# Recognition of a RelE/ParE family toxin by an antibody Fv

A glutamine near the N terminus of the target, a bacterial RelE/ParE family toxin from a type II toxin-antitoxin system, lies where the heavy and light chains of an antibody Fv meet. It begins a helix whose charged and nonpolar side chains face the antibody loops.

Target sequence: MATVEITQKALADLERLFDFIAAENPRKAREQILSVRKAFELLADHPLLGRPAEKGRRELILSRGRYGYIAKYRWLPAEDIVLILAVRHQLEAGYAGE

Starting Fv: VH: QVQLVQSGAEVKKPGASVKVSCKASGYTVEYRAMNWMRQAPGQGLEWMGWIFQWLGLTKYADKFQGRVTFTLDTSISTAYMELSRLRSDDTAVYYCARINPQELAFAYWGQGTLVTVSS VL: DVVMTQSPLSLPVTLGQPASISCRSSQSLVDDDGDSALHWYLQKPGQSPQLLIYKASNRASGVPDRFSGSGSGTDFTLKISRVEAEDVGVYYCMQSVQAPYTFGQGTKLEIK

In silico complex, binder last:
Amino acid sequence: MATVEITQKALADLERLFDFIAAENPRKAREQILSVRKAFELLADHPLLGRPAEKGRRELILSRGRYGYIAKYRWLPAEDIVLILAVRHQLEAGYAGE
Amino acid sequence: QVQLVQSGAEVKKPGASVKVSCKASGYTVEYRAMNWMRQAPGQGLEWMGWIFQWLGLTKYADKFQGRVTFTLDTSISTAYMELSRLRSDDTAVYYCARINPQELAFAYWGQGTLVTVSS
Amino acid sequence: DVVMTQSPLSLPVTLGQPASISCRSSQSLVDDDGDSALHWYLQKPGQSPQLLIYKASNRASGVPDRFSGSGSGTDFTLKISRVEAEDVGVYYCMQSVQAPYTFGQGTKLEIK
């Protein structure tokens, strides 16, 4: 079982995205919290679960639907660490300069 | 509008524990990571870790692992840092601080709490 | 751990003169967005640190434009174009690219 670590960037991403959703639907924002926690628990057991991405990174859908999040991470097998590098909303990938 | 107000100075003997409080206003405390730093007299700043309650995640700097505990009481919007088995080199001003997520920098700091450890 | 090295550690300056502080990191501070996660703080005597510059070159709200930051990767500089009496204190650089988040040793700026 790997240890899940999170960068300050990824923590800030989660805070910002929570605020975005909570402004419209506080109950839905709290539901997203639980999905994110569960997804991180899955990564601890299955570090290669996410699909491959550029520069040795992987991506995992943290929650699905209109308010879904995608985590970008790296697996560091020597340290047995899954490092969460960034989190983005699914729709931001289409807006924020893909 | 974000305010972080810490508990008052404390004097402790070696081997005791101290619990510093940080009352937050102007935001919802469980939906933000709360960071803790310290600064020994005449020394630089040292990051101790953070708690992010809604994810159920806590990070402690390795130096403090096993001696420090972060908690939140969301009913009174207050974060706590407890440091056990105090030594004289734990004498420091302890700060709570919060990141501004756009800047990725500690934009909001408590006023600091002096903890003096002496026999 | 990322080691942050500041120079000079003591910086006496005549009022109205420029000042420059260097910060070097033991590894790249570029985050996943391509930003340098390097920040500058001023701690005035008896006060908590206050943010001056975030992400290497962006002034925080309310910070005078005589403060500027530059650099990328591992080498960073804070400049004050004309030092004023209110600028006295200890300046710290800090990296937030990875835990443990680390500070430089501090640069004490004093007026001659």

Antibody residues carry H: for the heavy chain or L: for the light chain, and target residues have no prefix. Numbering is sequential along each chain. All structures and binding outcomes here are predicted by computer, not measured.

In the starting complex the glutamine, Q8, is flanked by H:I99 and L:Y101. CDR-H2 covers a nonpolar surface formed by I6, L11, I33 and V36, while CDR-H1 meets E15, F18 and D19, and CDR-L1 faces K9, R57 and K72. Each round alters the baseline, meaning the best design so far, and is judged against it.

Round 1. Together, H:Y31E and L:D32E are predicted to stabilize the complex. H:E31 keeps the tyrosine's contact with F18 but gives up R30 and I33. The longer acid at L:32 retains the salt bridges to R57 and K72 and reaches beyond L85 to A86. Elsewhere, H:W54 now meets R30, H:L55 meets L14 and H:I99 meets A12. The benefit may come from a closer fit of neighboring residues, but neither change can be credited alone. Both enter the baseline.

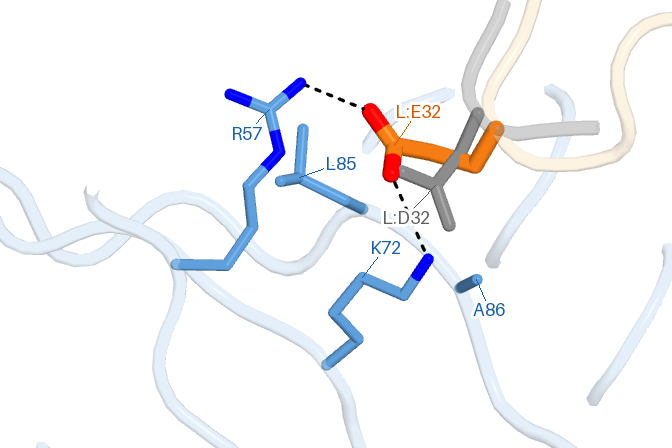
L:D32E is shown with the old side chain in gray, the new one in orange, and target residues R57, K72, L85 and A86 in blue. Each close-up shows one of several predicted models, with close polar atoms joined by dashes; the text counts only contacts that most of the models share.

Round 2. Combining H:R32L with L:Y101S is predicted to destabilize the complex. Leucine still lies against E15 but cannot replace the arginine's salt bridge to D19. Serine only grazes Q8, where tyrosine lies against the residue and hydrogen-bonds to its backbone. H:I99 also loses A12, and H:L104 loses a backbone hydrogen bond to Q8. Either change could be responsible, and neither is kept.

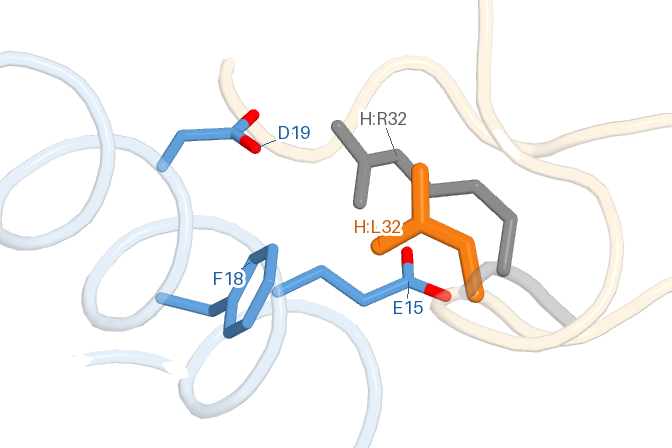
H:R32L is shown beside target residues E15, F18 and D19.

Round 3. H:L104E is predicted to stabilize the complex. Leucine offers K9 only nonpolar contact, whereas glutamate forms salt bridges with K9 and R16, touches A12 and preserves the backbone hydrogen bond to Q8. Nearby, H:R98 pairs with E15 and H:P101 gains a backbone hydrogen bond to R16. An acid probably suits this stretch of helix, with its flanking positive charges, well enough to offset the closeness of D13. The change is carried forward.

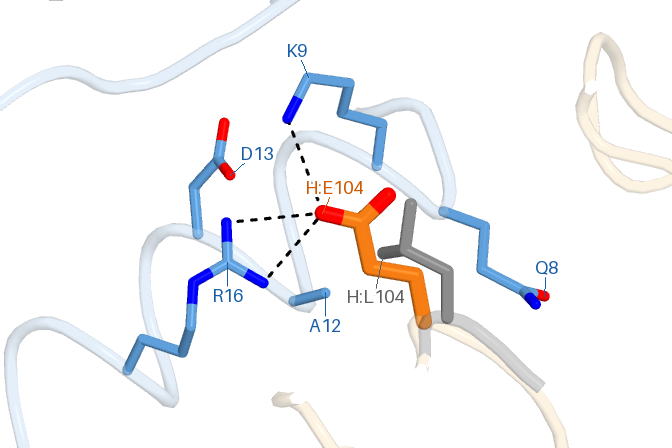
H:L104E is shown among target residues Q8, K9, A12, D13 and R16.

Round 4. With L:D33Q, predicted stability is essentially unchanged. The neutral amide stays against K9 but loses the aspartate's salt bridges to K9 and R88. These pairs appear to add little, perhaps because other antibody acids already surround K9. The baseline keeps aspartate.

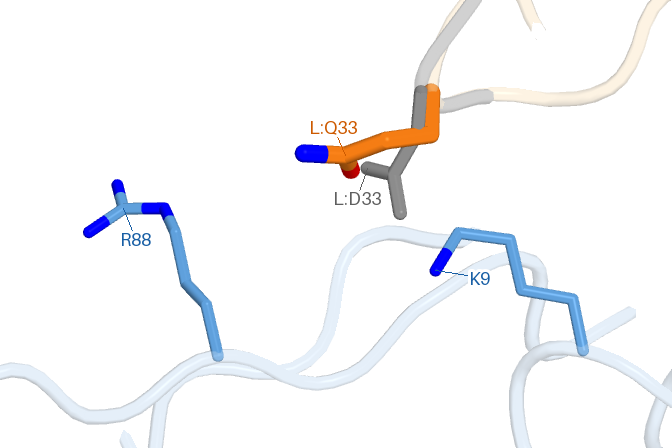
L:D33Q is shown with target residues K9 and R88.

Round 5. L:E32Y is predicted neither to stabilize nor to destabilize the complex. The salt bridges to R57 and K72 and a backbone hydrogen bond to R88 disappear, and the ring instead rests against those residues, along with L85 and A86. L:D31 and L:D35 also form salt bridges with K9. The new contacts plausibly balance the lost ones, and the change is not adopted.

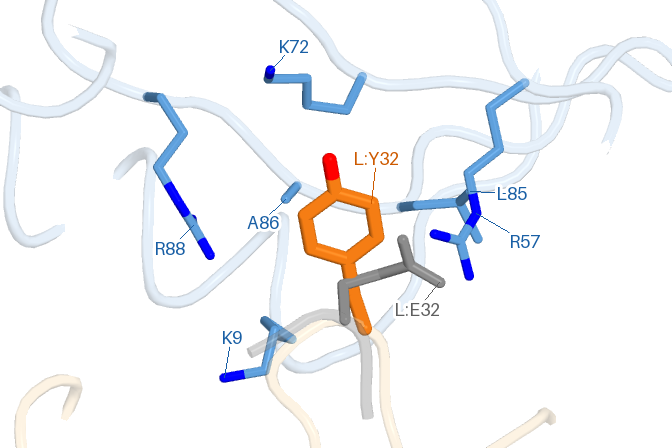
L:E32Y is shown against target residues K9, R57, K72, L85, A86 and R88.

Round 6. The pair H:I99R and H:A105N leaves the modelled complex about as stable as before. Arginine keeps the contacts with Q8 and A12, adds L11 and forms a salt bridge to E15, while H:R98 loses its own bridge to E15. One arginine may simply be standing in for another. H:105 hardly reaches Q8 as either alanine or asparagine. The baseline stands.

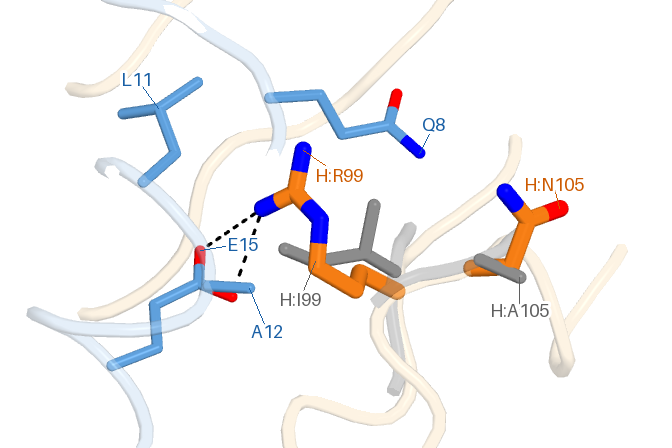
H:I99R and H:A105N are shown with target residues Q8, L11, A12 and E15.

Round 7. For H:G56E, the predicted effect is neutral. Glycine scarcely contacts R37, whereas glutamate lies along it and forms a salt bridge. Meanwhile the pairing of H:R98 with E15 is lost. That loss, or the cost of stripping water from the new charged pair, may cancel the gain. Glycine stays.

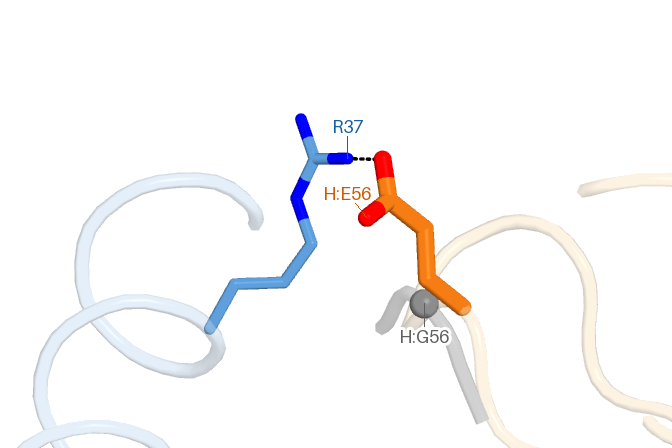
H:G56E is shown next to target residue R37.

Round 8. H:I99L makes no appreciable difference to predicted stability. Leucine still touches Q8 and A12, but E15 loses its contact with this position and its salt bridge to H:R98. The site seems tolerant of a differently branched side chain, and the baseline retains isoleucine.

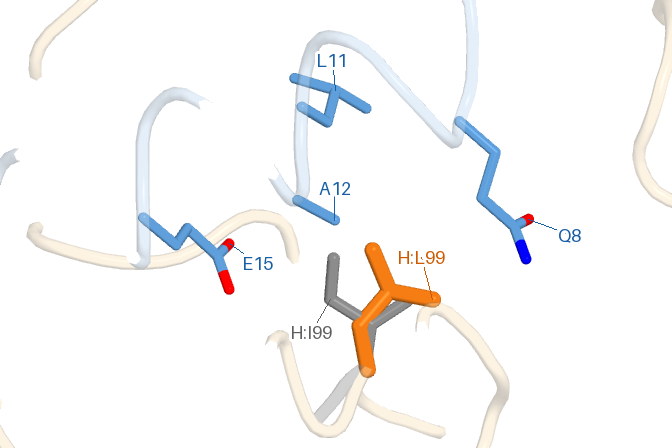
H:I99L is shown facing target residues Q8, L11, A12 and E15.

Round 9. Making H:A33E and H:K59N together has no clear effect on computed stability. H:E33 preserves the contact with L11 and the backbone hydrogen bond to E15, but brings its negative charge close to that of E15. Asparagine gives up the lysine's salt bridge to E5, and H:E104 loses its bridge to K9. These shifts look unfavorable, so the contacts do not explain the result. Neither change is retained.

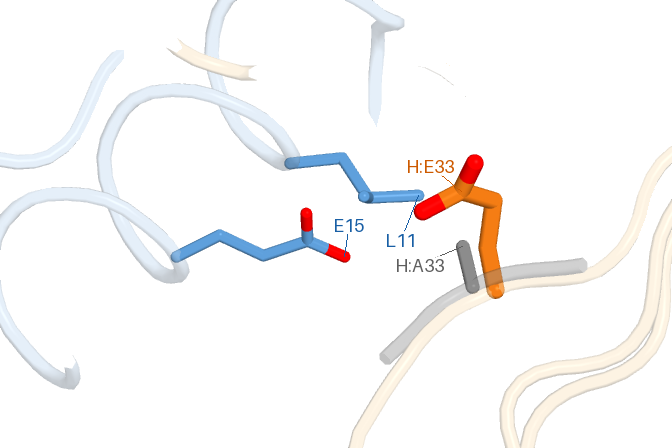
H:A33E is shown beside target residues L11 and E15.

Round 10. H:K59Y with L:E32D is predicted to match the baseline in stability. Tyrosine trades the salt bridge to E5 for contact with V4 and E5 and hydrogen bonds to the backbone of that strand. The shorter acid at L:32 still pairs with R57 and K72 but withdraws from K9, A86 and R88. The changes may each be neutral or may offset one another, and both are set aside.

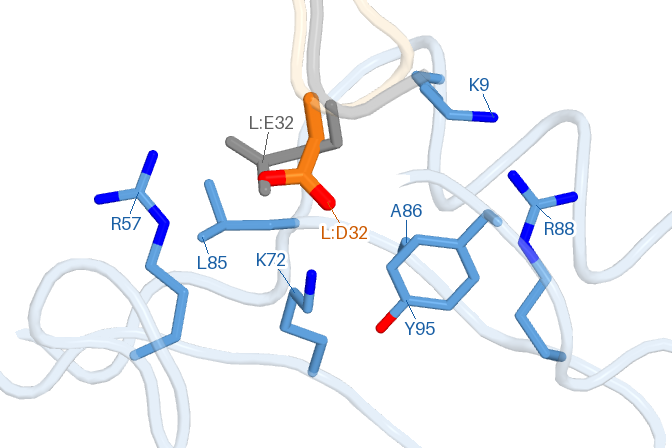
L:E32D is shown with target residues including K9, R57, K72, L85, A86 and R88.

Round 11. H:F52Y and H:W54L are jointly predicted to stabilize the complex. Tyrosine keeps the contact with L11 and extends to I33, while leucine holds R30 and I33 and adds L34. In the adjacent loop, H:E30 and H:E31 now form salt bridges with R30. Removing the bulky tryptophan may let R30 approach these acids, although the changes are not tested separately. Both join the baseline.

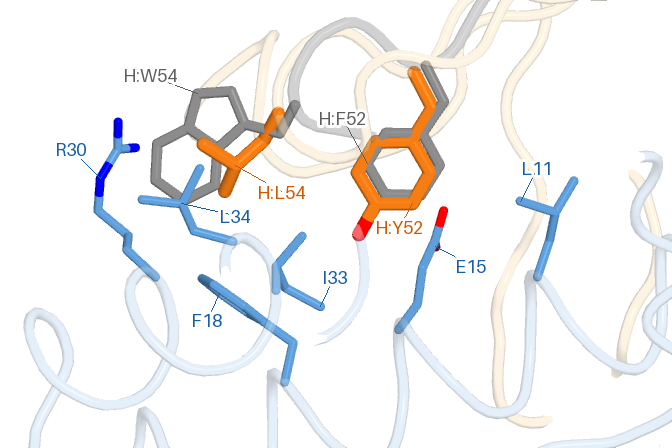
H:F52Y and H:W54L are shown among target residues L11, E15, F18, R30, I33 and L34.

Round 12. After L:D31A, predicted stability holds level. The aspartate's contact with K9 is gone, and alanine finds no lasting partner. H:E104 also loses its salt bridge to K9, while H:R32 gains one to E15. The L:D31 side chain appears dispensable, but the baseline remains as it is.

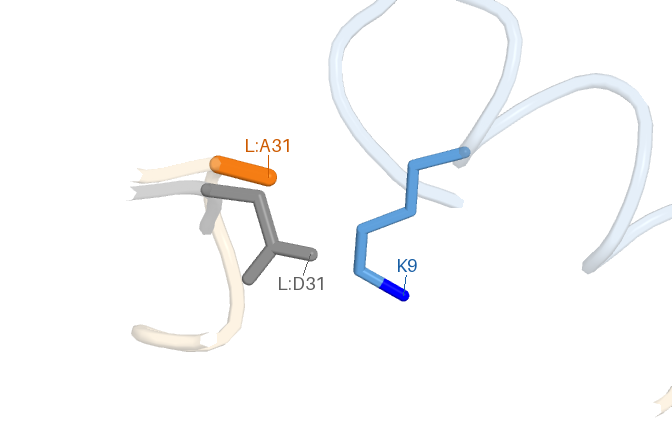
L:D31A is shown near target residue K9.

Round 13. The change H:E104D is neutral in the prediction. Aspartate loses the salt bridges to K9 and R16, but keeps the A12 contact and the backbone hydrogen bond to Q8, and settles against Q8 with further hydrogen bonding. This suggests that the advantage over leucine lies in having an acidic, polar group here more than in any particular salt bridge. Glutamate is retained.

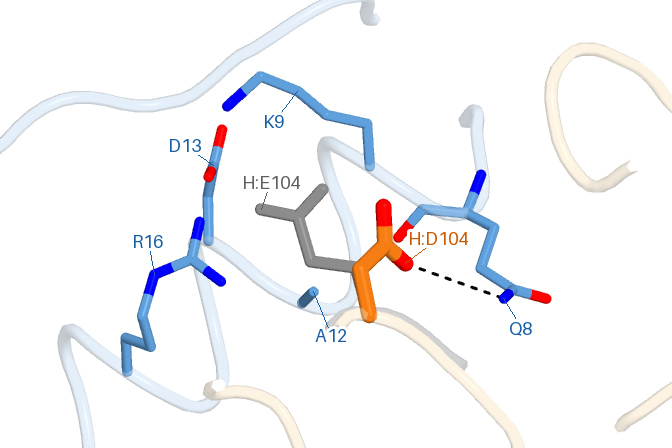
H:E104D is shown with target residues Q8, K9, A12, D13 and R16.

Round 14. H:Q102R is predicted to leave the stability of the complex much the same. Glutamine rests against R16, whereas arginine makes only glancing contact and H:P101 takes up the packing. Keeping its distance probably spares the new side chain repulsion from R16. The change is dropped.

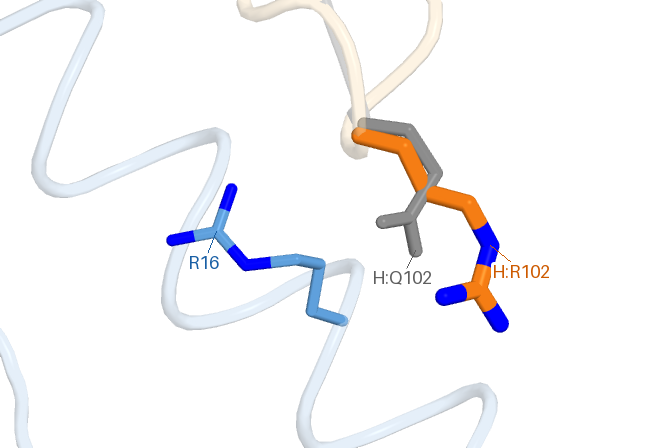
H:Q102R is shown beside target residue R16.

Round 15. Pairing L:E32D with L:D33A brings no evident gain or loss in modelled stability. L:D32 maintains the salt bridges to R57 and K72 but no longer touches K9. Alanine still touches K9, which loses its salt bridges to L:33 and H:E104. As in round 4, individual charge pairs with K9 seem to matter little. The baseline is unchanged.

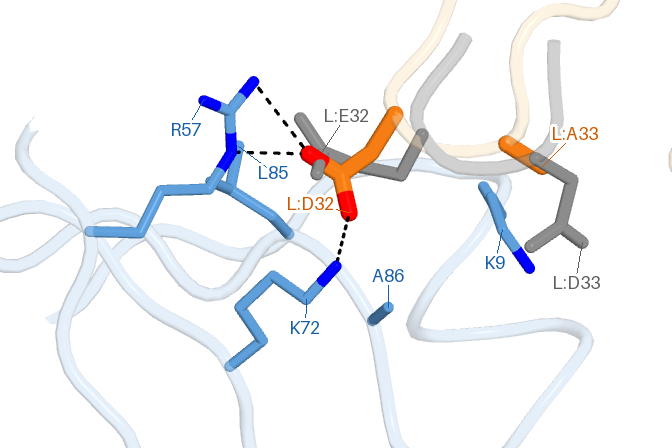
L:E32D and L:D33A are shown with target residues K9, R57, K72, L85 and A86.

Round 16. With H:R32Y and L:E32F, the complex is predicted to be about as stable as the baseline. Tyrosine keeps the contact with E15, adds F18 and replaces the salt bridge to D19 with a hydrogen bond. Phenylalanine exchanges salt bridges for packing across R57, K72, L85, A86 and R88, as L:D31 and L:D35 pair with K9. Both rings seem to offer workable substitutes for the charged contacts, but neither is adopted.

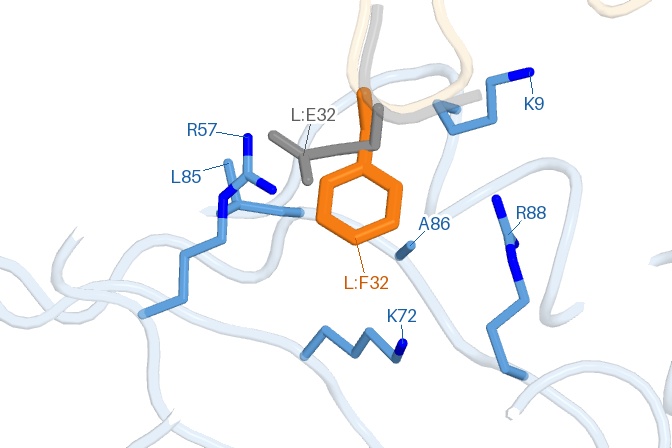
L:E32F is shown against target residues K9, R57, K72, L85, A86 and R88.

The best design is the baseline set in round 11, which carries H:Y31E, H:F52Y, H:W54L, H:L104E and L:D32E. Its complex is predicted to be far more stable than the starting one, and its interface is modelled with confidence.

Final Fv: VH: QVQLVQSGAEVKKPGASVKVSCKASGYTVEERAMNWMRQAPGQGLEWMGWIYQLLGLTKYADKFQGRVTFTLDTSISTAYMELSRLRSDDTAVYYCARINPQEEAFAYWGQGTLVTVSS VL: DVVMTQSPLSLPVTLGQPASISCRSSQSLVDEDGDSALHWYLQKPGQSPQLLIYKASNRASGVPDRFSGSGSGTDFTLKISRVEAEDVGVYYCMQSVQAPYTFGQGTKLEIK

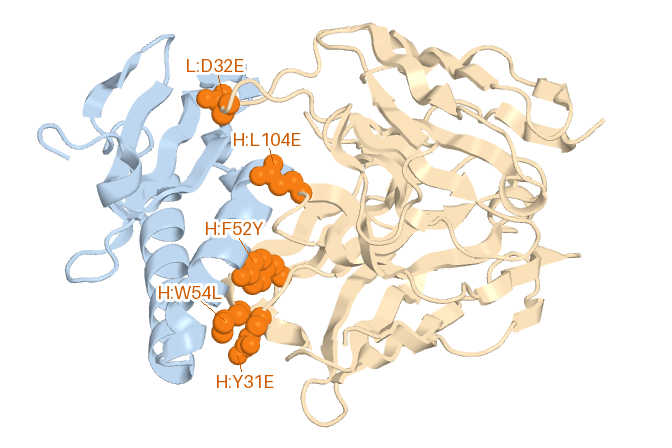
The whole final complex is shown with the target in pale blue, the antibody in pale orange and the side chains that differ from the start as orange spheres.

The predictions favor a binder that follows the helix from Q8 to D19 with matching polar groups. L:Y101 holds Q8, an acid of either length suits H:104, and H:32 engages D19 as arginine or tyrosine. Between them, H:I99 and H:P101 cover A12 and E15. On the neighboring nonpolar surface, the favored arrangement has aromatic rings at H:50 and H:52 over L11 and leucines at H:54 and H:55 around I33, with acids at H:30 and H:31 to meet R30.

The edges of the site appear more permissive. L:32 can face R57 and K72 with an acid or an aromatic ring, while adding a salt bridge at H:56 or removing those at L:33 makes little predicted difference. The predictions argue against leucine at H:104, against the phenylalanine and tryptophan combination at H:52 and H:54, and against giving up the polar contacts of H:32 with D19 and L:101 with Q8 together.